A histidine is the only helical residue in an otherwise strand-and-loop binding site on the target, an alphaproteobacterial peptide deformylase. The binder is a 66-residue miniprotein. All structures and outcomes here come from computational prediction of the interface, and none has been measured.

Target: MAILKIAKMGNEILKQVAEPVVDIAAENIAALAKDMKETLEDIGGNGLAAPQVHVSKRVVVYRITENQIPAGAQMRPLDWRVLVNPVVEPLTEEQNPIWERCLSVPGLHGEVPRFTKIQLRATELDGSEINITASGFHAMLLQHECDHLDGILYPMRMTDMSTLAFNSELGEKGFLIPRDSKEFSD

Starting binder: MKYRLTLEYKGKTTVKEGTEEDLSEFLAKIDPALSNQSSIFPEGEIFERKSKKDGEWYTLKLERID

This is the structural model for those sequences.
Amino acid sequence: MAILKIAKMGNEILKQVAEPVVDIAAENIAALAKDMKETLEDIGGNGLAAPQVHVSKRVVVYRITENQIPAGAQMRPLDWRVLVNPVVEPLTEEQNPIWERCLSVPGLHGEVPRFTKIQLRATELDGSEINITASGFHAMLLQHECDHLDGILYPMRMTDMSTLAFNSELGEKGFLIPRDSKEFSD
Amino acid sequence: MKYRLTLEYKGKTTVKEGTEEDLSEFLAKIDPALSNQSSIFPEGEIFERKSKKDGEWYTLKLERID
């Protein structure tokens, strides 16, 4: 069990294009993914990319727990998924804003335009190839996490910088976590 | 919730419809590892997987239909 340190905005590793995984077993990706999951469970959050834990490899882990599903969304919890060498492509030009937070940009949040429907292709730890047609919150999460693999943090995608704010400066807690993330239709 | 499973395995295409429970029982007979992957049953998305079991490739597609 290892709780890994989180790289924060400004660290050079977060600016790099991460290296592809060539051999999942030889590069010990299963152990990396295990440590990433344990780290995310300890801190809280939906997803984590390997550059955020100081490993410049194209690996993402994520899950969506019951309490993280926006109210009224027609979505069920998703158990852990490990994505090796993921590639995301938009399936629509439609973008909706979503409030995003990032472990690498602590204490802040901002509104980010994200594509409402995407296709993700990846390899799983056992070598299986997957293809996900995702929409709504799931699509936004995957875009957020995969951006880390290309050295992109969410502030770099923001179009209205006036929405970037410290969590501590918002009034009632109901305004700190966007309830309207469910407005991305499934 | 109701799903449609399309499975291509050993040159044959099989289409089944049912609940997550119905389809999970079927999938476990093909590849027992699939019984541990509840996240492959999407709410309004499509999930596809290509994998190898006992030396034979299979592809599957799951989509919600209700």

Each trial makes one change to the parent, the best design so far. Residues numbered up to 66 below belong to the binder, and higher numbers to the target.

## Trial 1: Lys52→Leu

Lys52, in a binder loop, has no lasting contact with the target. What is the predicted effect of Lys52→Leu on binding?

Negative. The variant cannot be placed reliably on the target, and the old contacts don't explain why.

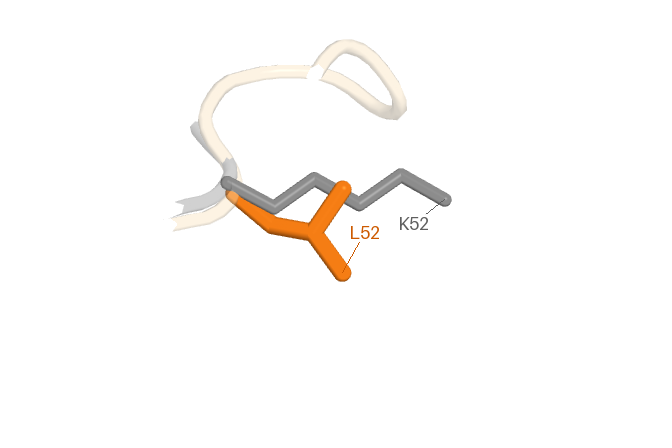
Lys52→Leu, with the old side chain gray and the new one orange; target residues, blue in these close-ups, are too distant to appear. Each close-up shows one of several predicted models, with close polar atoms joined by dashes; the description keeps to bonds found in a majority of the models.

## Trial 2: Arg49→Gln

Arg49, on the binder's third strand, forms salt bridges with the target's Glu124 and Asp126, hydrogen-bonds to Ser128, and rests against Ser128 and Ile130. Could Arg49→Gln cost the binder some of its predicted grip?

Yes, the grip loosens greatly, and no dependable pose emerges. Glutamine is shorter and neutral, so it probably cannot serve this acidic patch.

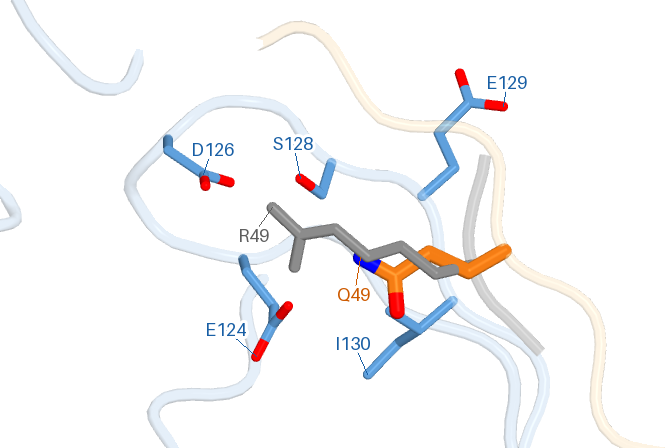
Arg49→Gln beside the target's Glu124, Asp126, Ser128 and Ile130.

## Trial 3: Arg49→Ile

Arg49 combines its salt bridges with packing against the target's Ser128 and Ile130. Is the Arg49→Ile variant predicted to be a poorer binder than the parent?

Yes, far poorer, with an uncertain placement. Polar and hydrophobic replacements both fare badly, suggesting that arginine's charge and reach are what count.

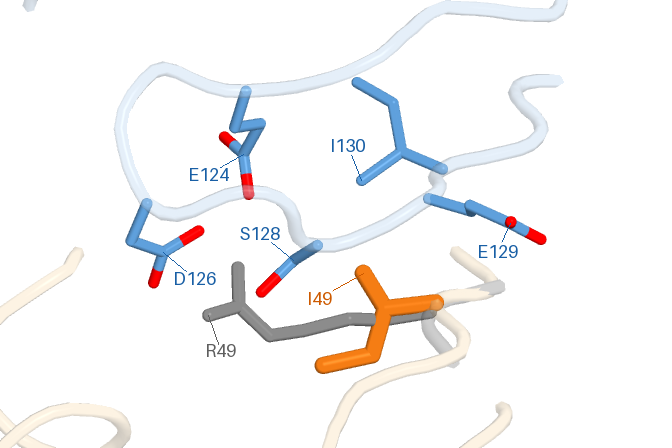
Arg49→Ile laid onto the parent's pose, near the target's Glu124, Asp126, Ser128 and Ile130.

## Trial 4: Glu45→Lys

The binder's loop residue Glu45 lies against the target's Ala134 and His138, hydrogen-bonding to that histidine and the Ser135 backbone. Suppose you are considering ordering Glu45→Lys. Is it expected to bind better or worse than the parent?

Much worse, and its position on the target is unresolved. Lysine's charged tip cannot accept hydrogen bonds as a carboxylate does, which likely removes an anchor.

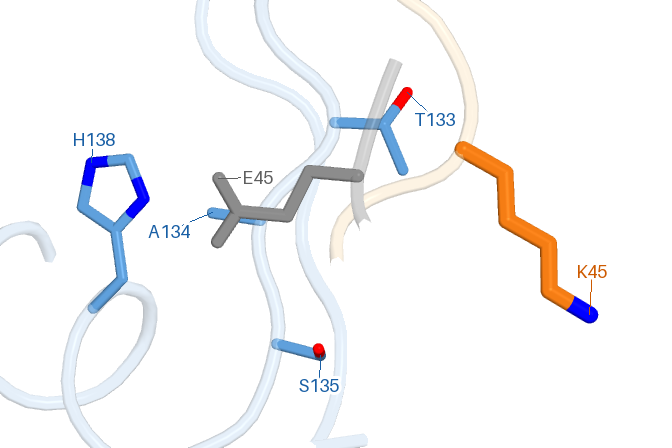
Glu45→Lys with the target's Thr133, Ala134, Ser135 and His138.

## Trial 5: Glu43→Phe

Glu43, in the same loop, touches the target's Gln74, Met75 and Arg76, making a salt bridge to Arg76 and a hydrogen bond to its backbone. What does Glu43→Phe do to predicted binding?

Neutral, so the parent stays. Phe43 keeps only packing against Arg76. Elsewhere, the binder's Pro42 meets Leu78 and Lys50 gains a salt bridge to Glu129, while Ser39 and Ser51 lose hydrogen bonds. Gains and losses may roughly cancel.

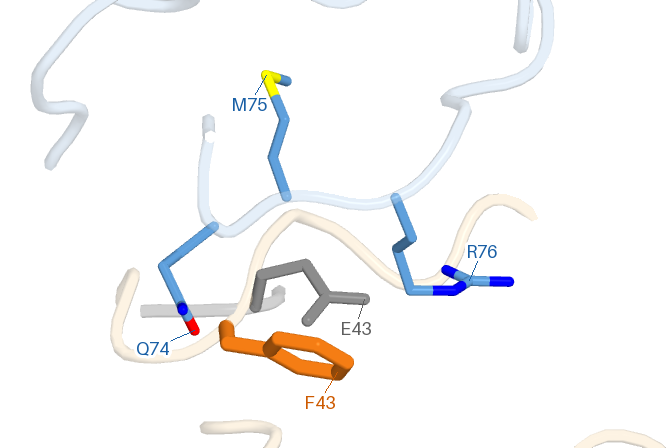
Glu43→Phe next to the target's Gln74, Met75 and Arg76.

## Trial 6: Phe47→His

Phe47, on the third strand, nestles against the target's Arg81, Ile130 and Ile132. Could Phe47→His weaken the modelled hold on the target?

Yes, severely, leaving no trustworthy pose. A smaller, more polar ring is probably a poor partner for the isoleucines.

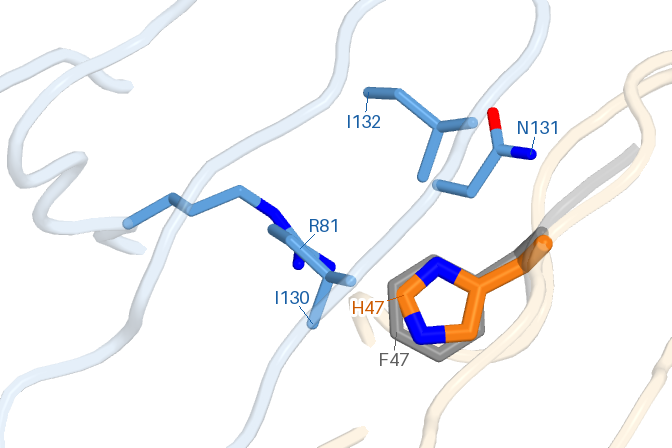
Phe47→His among the target's Arg81, Ile130, Asn131 and Ile132.

## Trial 7: Glu48→Val

The binder's Glu48 pairs backbone to backbone with the target's Asn131 and also hydrogen-bonds to it through the side chain. Is Glu48→Val a poorer predicted binder than the parent?

Yes, poorer, and its docking is uncertain. Valine generally suits strands, but its side chain cannot hydrogen-bond to Asn131, which may explain the loss.

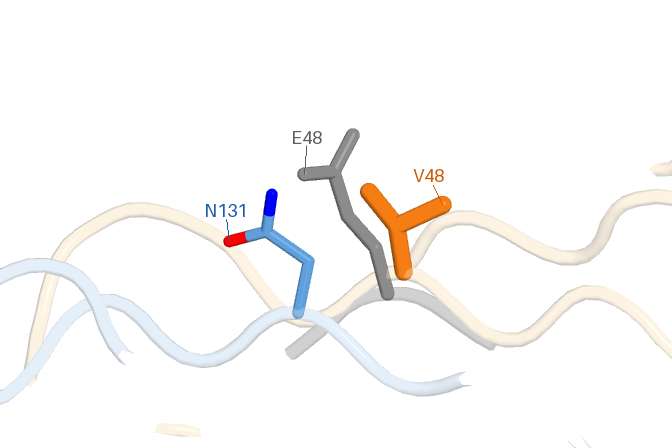
Glu48→Val opposite the target's Asn131.

## Trial 8: Phe47→Trp

Phe47 covers the patch formed by the target's Arg81, Ile130 and Ile132. If you order Phe47→Trp, should you expect better or worse binding?

Worse, though the predicted drop is smaller than with histidine. No reliable pose is found. Tryptophan preserves a broad hydrophobic face but may be too bulky here.

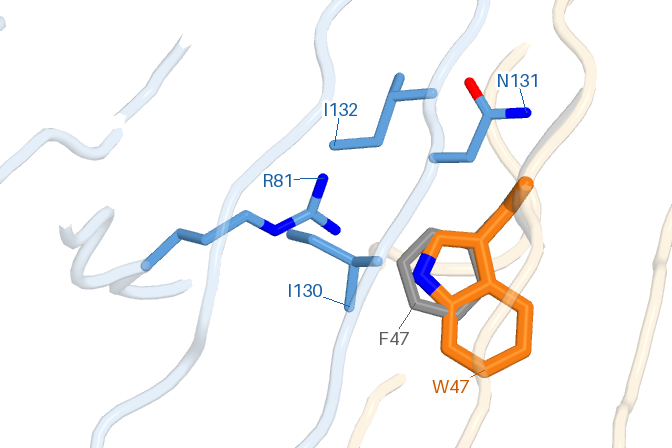
Phe47→Trp with the target's Arg81, Ile130, Asn131 and Ile132.

## Trial 9: Ile40→Ser

Ile40, in a binder loop, only grazes the target's Arg81. What is the computed effect of Ile40→Ser on binding?

Positive, and this variant becomes the parent. Ser40 makes no persistent target contact, but neighboring Ser39 gains a hydrogen bond to the Asp79 backbone. A smaller side chain may let the loop settle more comfortably.

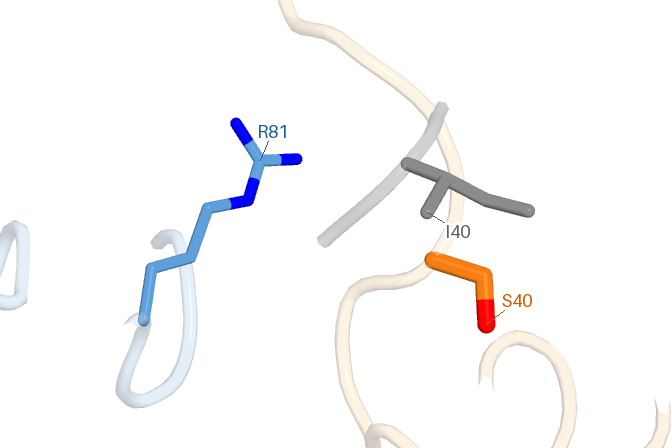
Ile40→Ser near the target's Arg81.

## Trial 10: Ile46→Leu

Ile46, on the third strand, pairs its backbone with that of the target's Thr133. Could Ile46→Leu loosen the predicted grip?

Yes, it loosens. Leu46 keeps the same pairing, so the contacts offer no explanation. Isoleucine's branching near the backbone may better support the strand shape.

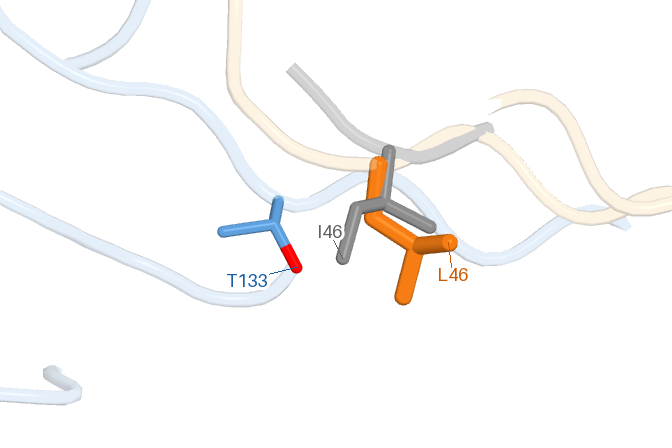
Ile46→Leu across from the target's Thr133.

## Trial 11: Glu45→Tyr

In this parent, Glu45 touches the target's Thr133, Ala134 and His138 and retains its hydrogen bonds to Ser135 and His138. Does Glu45→Tyr give a poorer binder in the prediction?

Yes, a far poorer one that cannot be positioned with confidence. The large ring probably cannot reproduce glutamate's compact hydrogen-bonding arrangement.

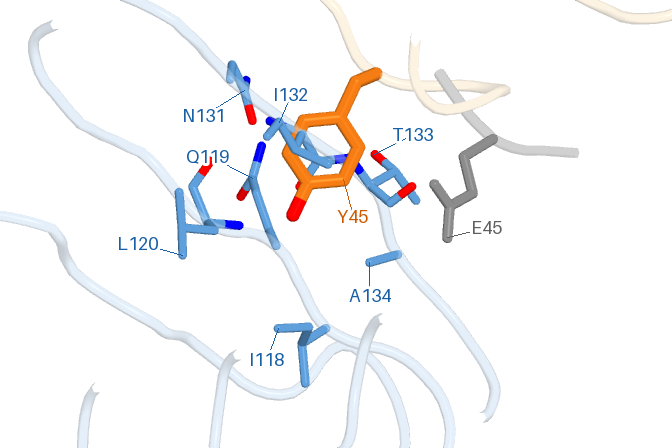
Glu45→Tyr laid onto the parent's pose, with target residues including Ile118, Leu120, Thr133 and Ala134.

## Trial 12: Glu20→Gln

Glu20, on the binder's first helix, began with a salt bridge to the target's Arg76 but now just brushes it. Before ordering Glu20→Gln, you check the prediction: better or worse than the parent?

Worse; binding drops even though Gln20 hydrogen-bonds to Arg76. Charge attraction acts at a distance, so the glutamate may contribute more than its faint contact suggests.

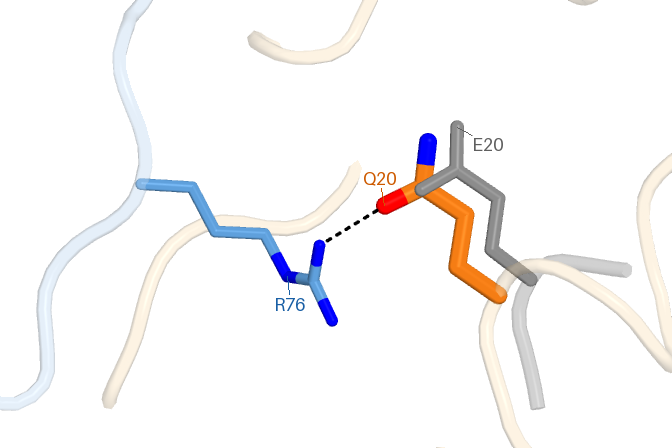
Glu20→Gln beside the target's Arg76.

## Trial 13: Lys50→Thr

Lys50, on the third strand, pairs with the backbone of the target's Glu129. How does Lys50→Thr affect predicted binding?

Negatively. The backbone pairing survives, so the loss may reflect removing a positive charge beside the acidic Glu129.

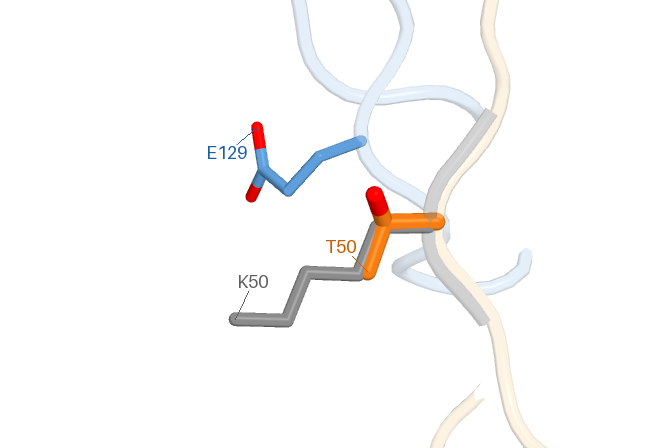
Lys50→Thr opposite the target's Glu129.

## Trial 14: Ser38→Val

Ser38, on the binder's second helix, touches and hydrogen-bonds to the target's Asp79. Could Ser38→Val cost the binder some of its modelled grip?

No, the grip tightens greatly, and this variant is the new parent. Val38 has no stable target contact, but the pose shifts. The binder's Ser39 now lies against Arg76, while Ser40 meets Leu78 and hydrogen-bonds to the Pro77 backbone. Ser39 loses its bond to the Asp79 backbone, and Arg49 its bonds to Asp126 and Ser128. The benefit seems indirect, perhaps from reseating the binder against the target's loop.

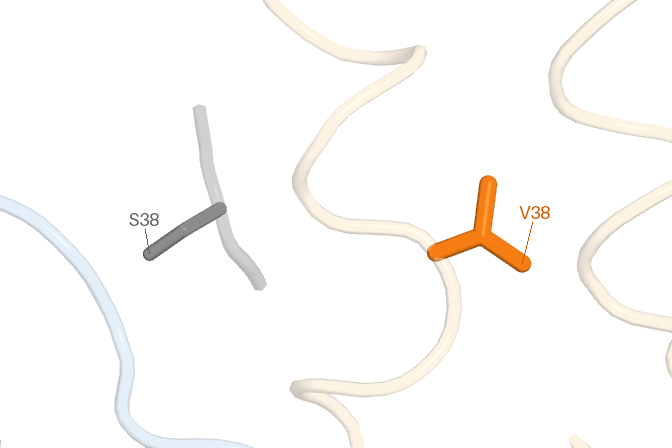
Ser38→Val, with the old binder laid onto the new pose and no target residue near enough to draw.

## Trial 15: Glu43→Tyr

Glu43 now makes only glancing contact with the target's Ser135. Is Glu43→Tyr expected to bind more poorly than the parent?

No, about equally, and the parent is kept. Tyr43 finds no lasting partner. Together with the phenylalanine result, this suggests a tolerant position.

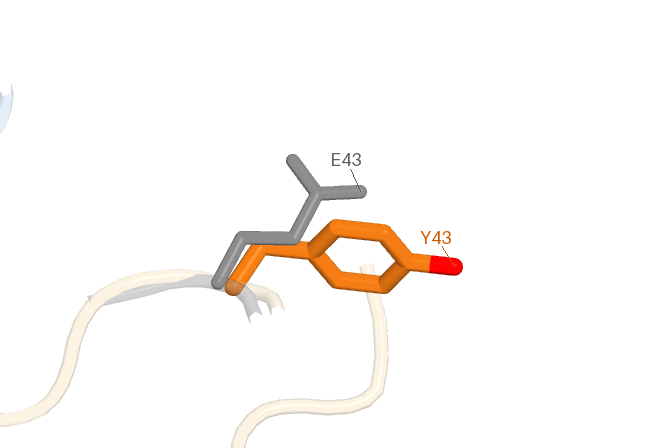
Glu43→Tyr, with no target residue close enough to show.

## Trial 16: Glu48→Gln

Glu48 rests against the target's Asn131, bonding through both backbone and side chain. You are weighing an order of Glu48→Gln. Is it predicted to bind better or worse?

Better, and it becomes the parent. Gln48 keeps those contacts while the pose shifts. The binder's Tyr3 meets Arg76, the Val38 backbone bonds to Arg76, and Gln37 bonds to Glu124. Ser39 and Ser40 give up their new contacts with Arg76, Pro77 and Leu78. Unlike valine, glutamine preserves side-chain hydrogen bonding, and shedding a negative charge near the target's acidic residues may help.

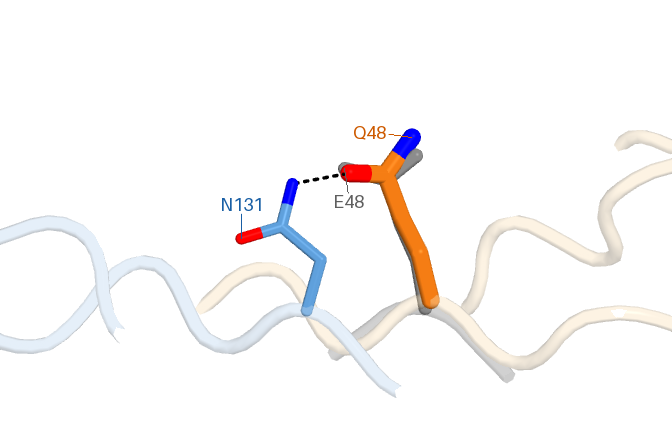
Glu48→Gln facing the target's Asn131.

## Trial 17: Glu45→Gln

Glu45 still sits against the target's Thr133, Ala134 and His138, hydrogen-bonded to His138 and the Ser135 backbone. What is the predicted effect of Glu45→Gln?

Negative, though milder than with lysine or tyrosine. Gln45 keeps the hydrogen bonds and the Ala134 contact but loses packing against Thr133 and His138. Similar shape probably preserves the arrangement, while a charged carboxylate may hold it more firmly.

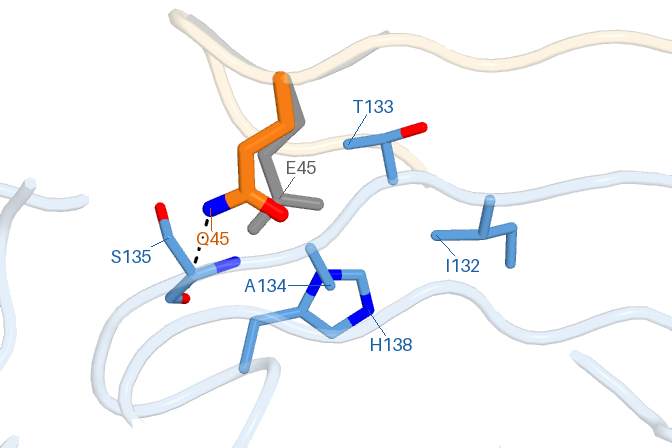
Glu45→Gln with the target's Thr133, Ala134, Ser135 and His138.

## What the target favors

The best design carries Ser38→Val, Ile40→Ser and Glu48→Gln. It is predicted to bind far better than the starting binder, with a confidently modelled interface.

Final binder: MKYRLTLEYKGKTTVKEGTEEDLSEFLAKIDPALSNQVSSFPEGEIFQRKSKKDGEWYTLKLERID

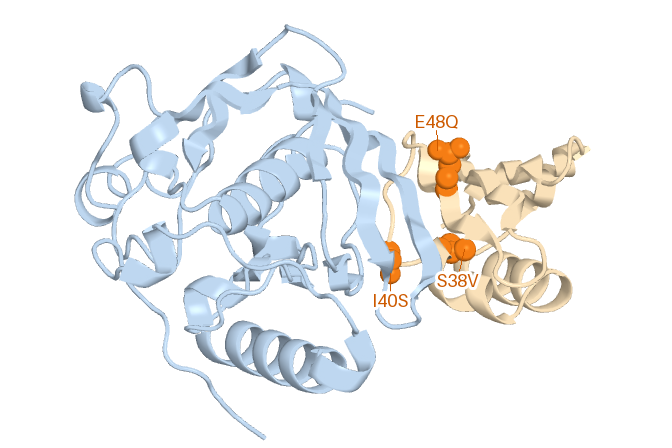
The final complex, with the target pale blue, the binder pale orange and the changed side chains as orange spheres.

The predictions favor a binder strand paired along the target's edge, with Ile46, Gln48 and Lys50 bonding to the backbones of Thr133, Asn131 and Glu129. They prefer isoleucine to leucine at 46, a neutral hydrogen-bonding side chain at 48, and a positive charge at 50, where lysine finally forms a salt bridge with Glu129.

Three binder side chains appear to anchor the interface. Glu45 supplies a carboxylate for His138 and the Ser135 backbone. Phe47 offers a mid-sized hydrophobic ring to Arg81, Ile130 and Ile132. Arg49 reaches Glu124, Asp126 and Ser128, with all those bonds present again in the final design. Every replacement tried at these positions lowers predicted binding, so they are best left alone.

Near the target's loop from Arg76 to Trp80, the predictions favor valine at binder position 38, a small serine at 40 and an acidic residue at 20. Position 43 accepts aromatic rings without benefit. Avoid leucine at 52, and avoid judging a position by its direct contacts alone, since even residues that hardly touch this target can alter the predicted binding.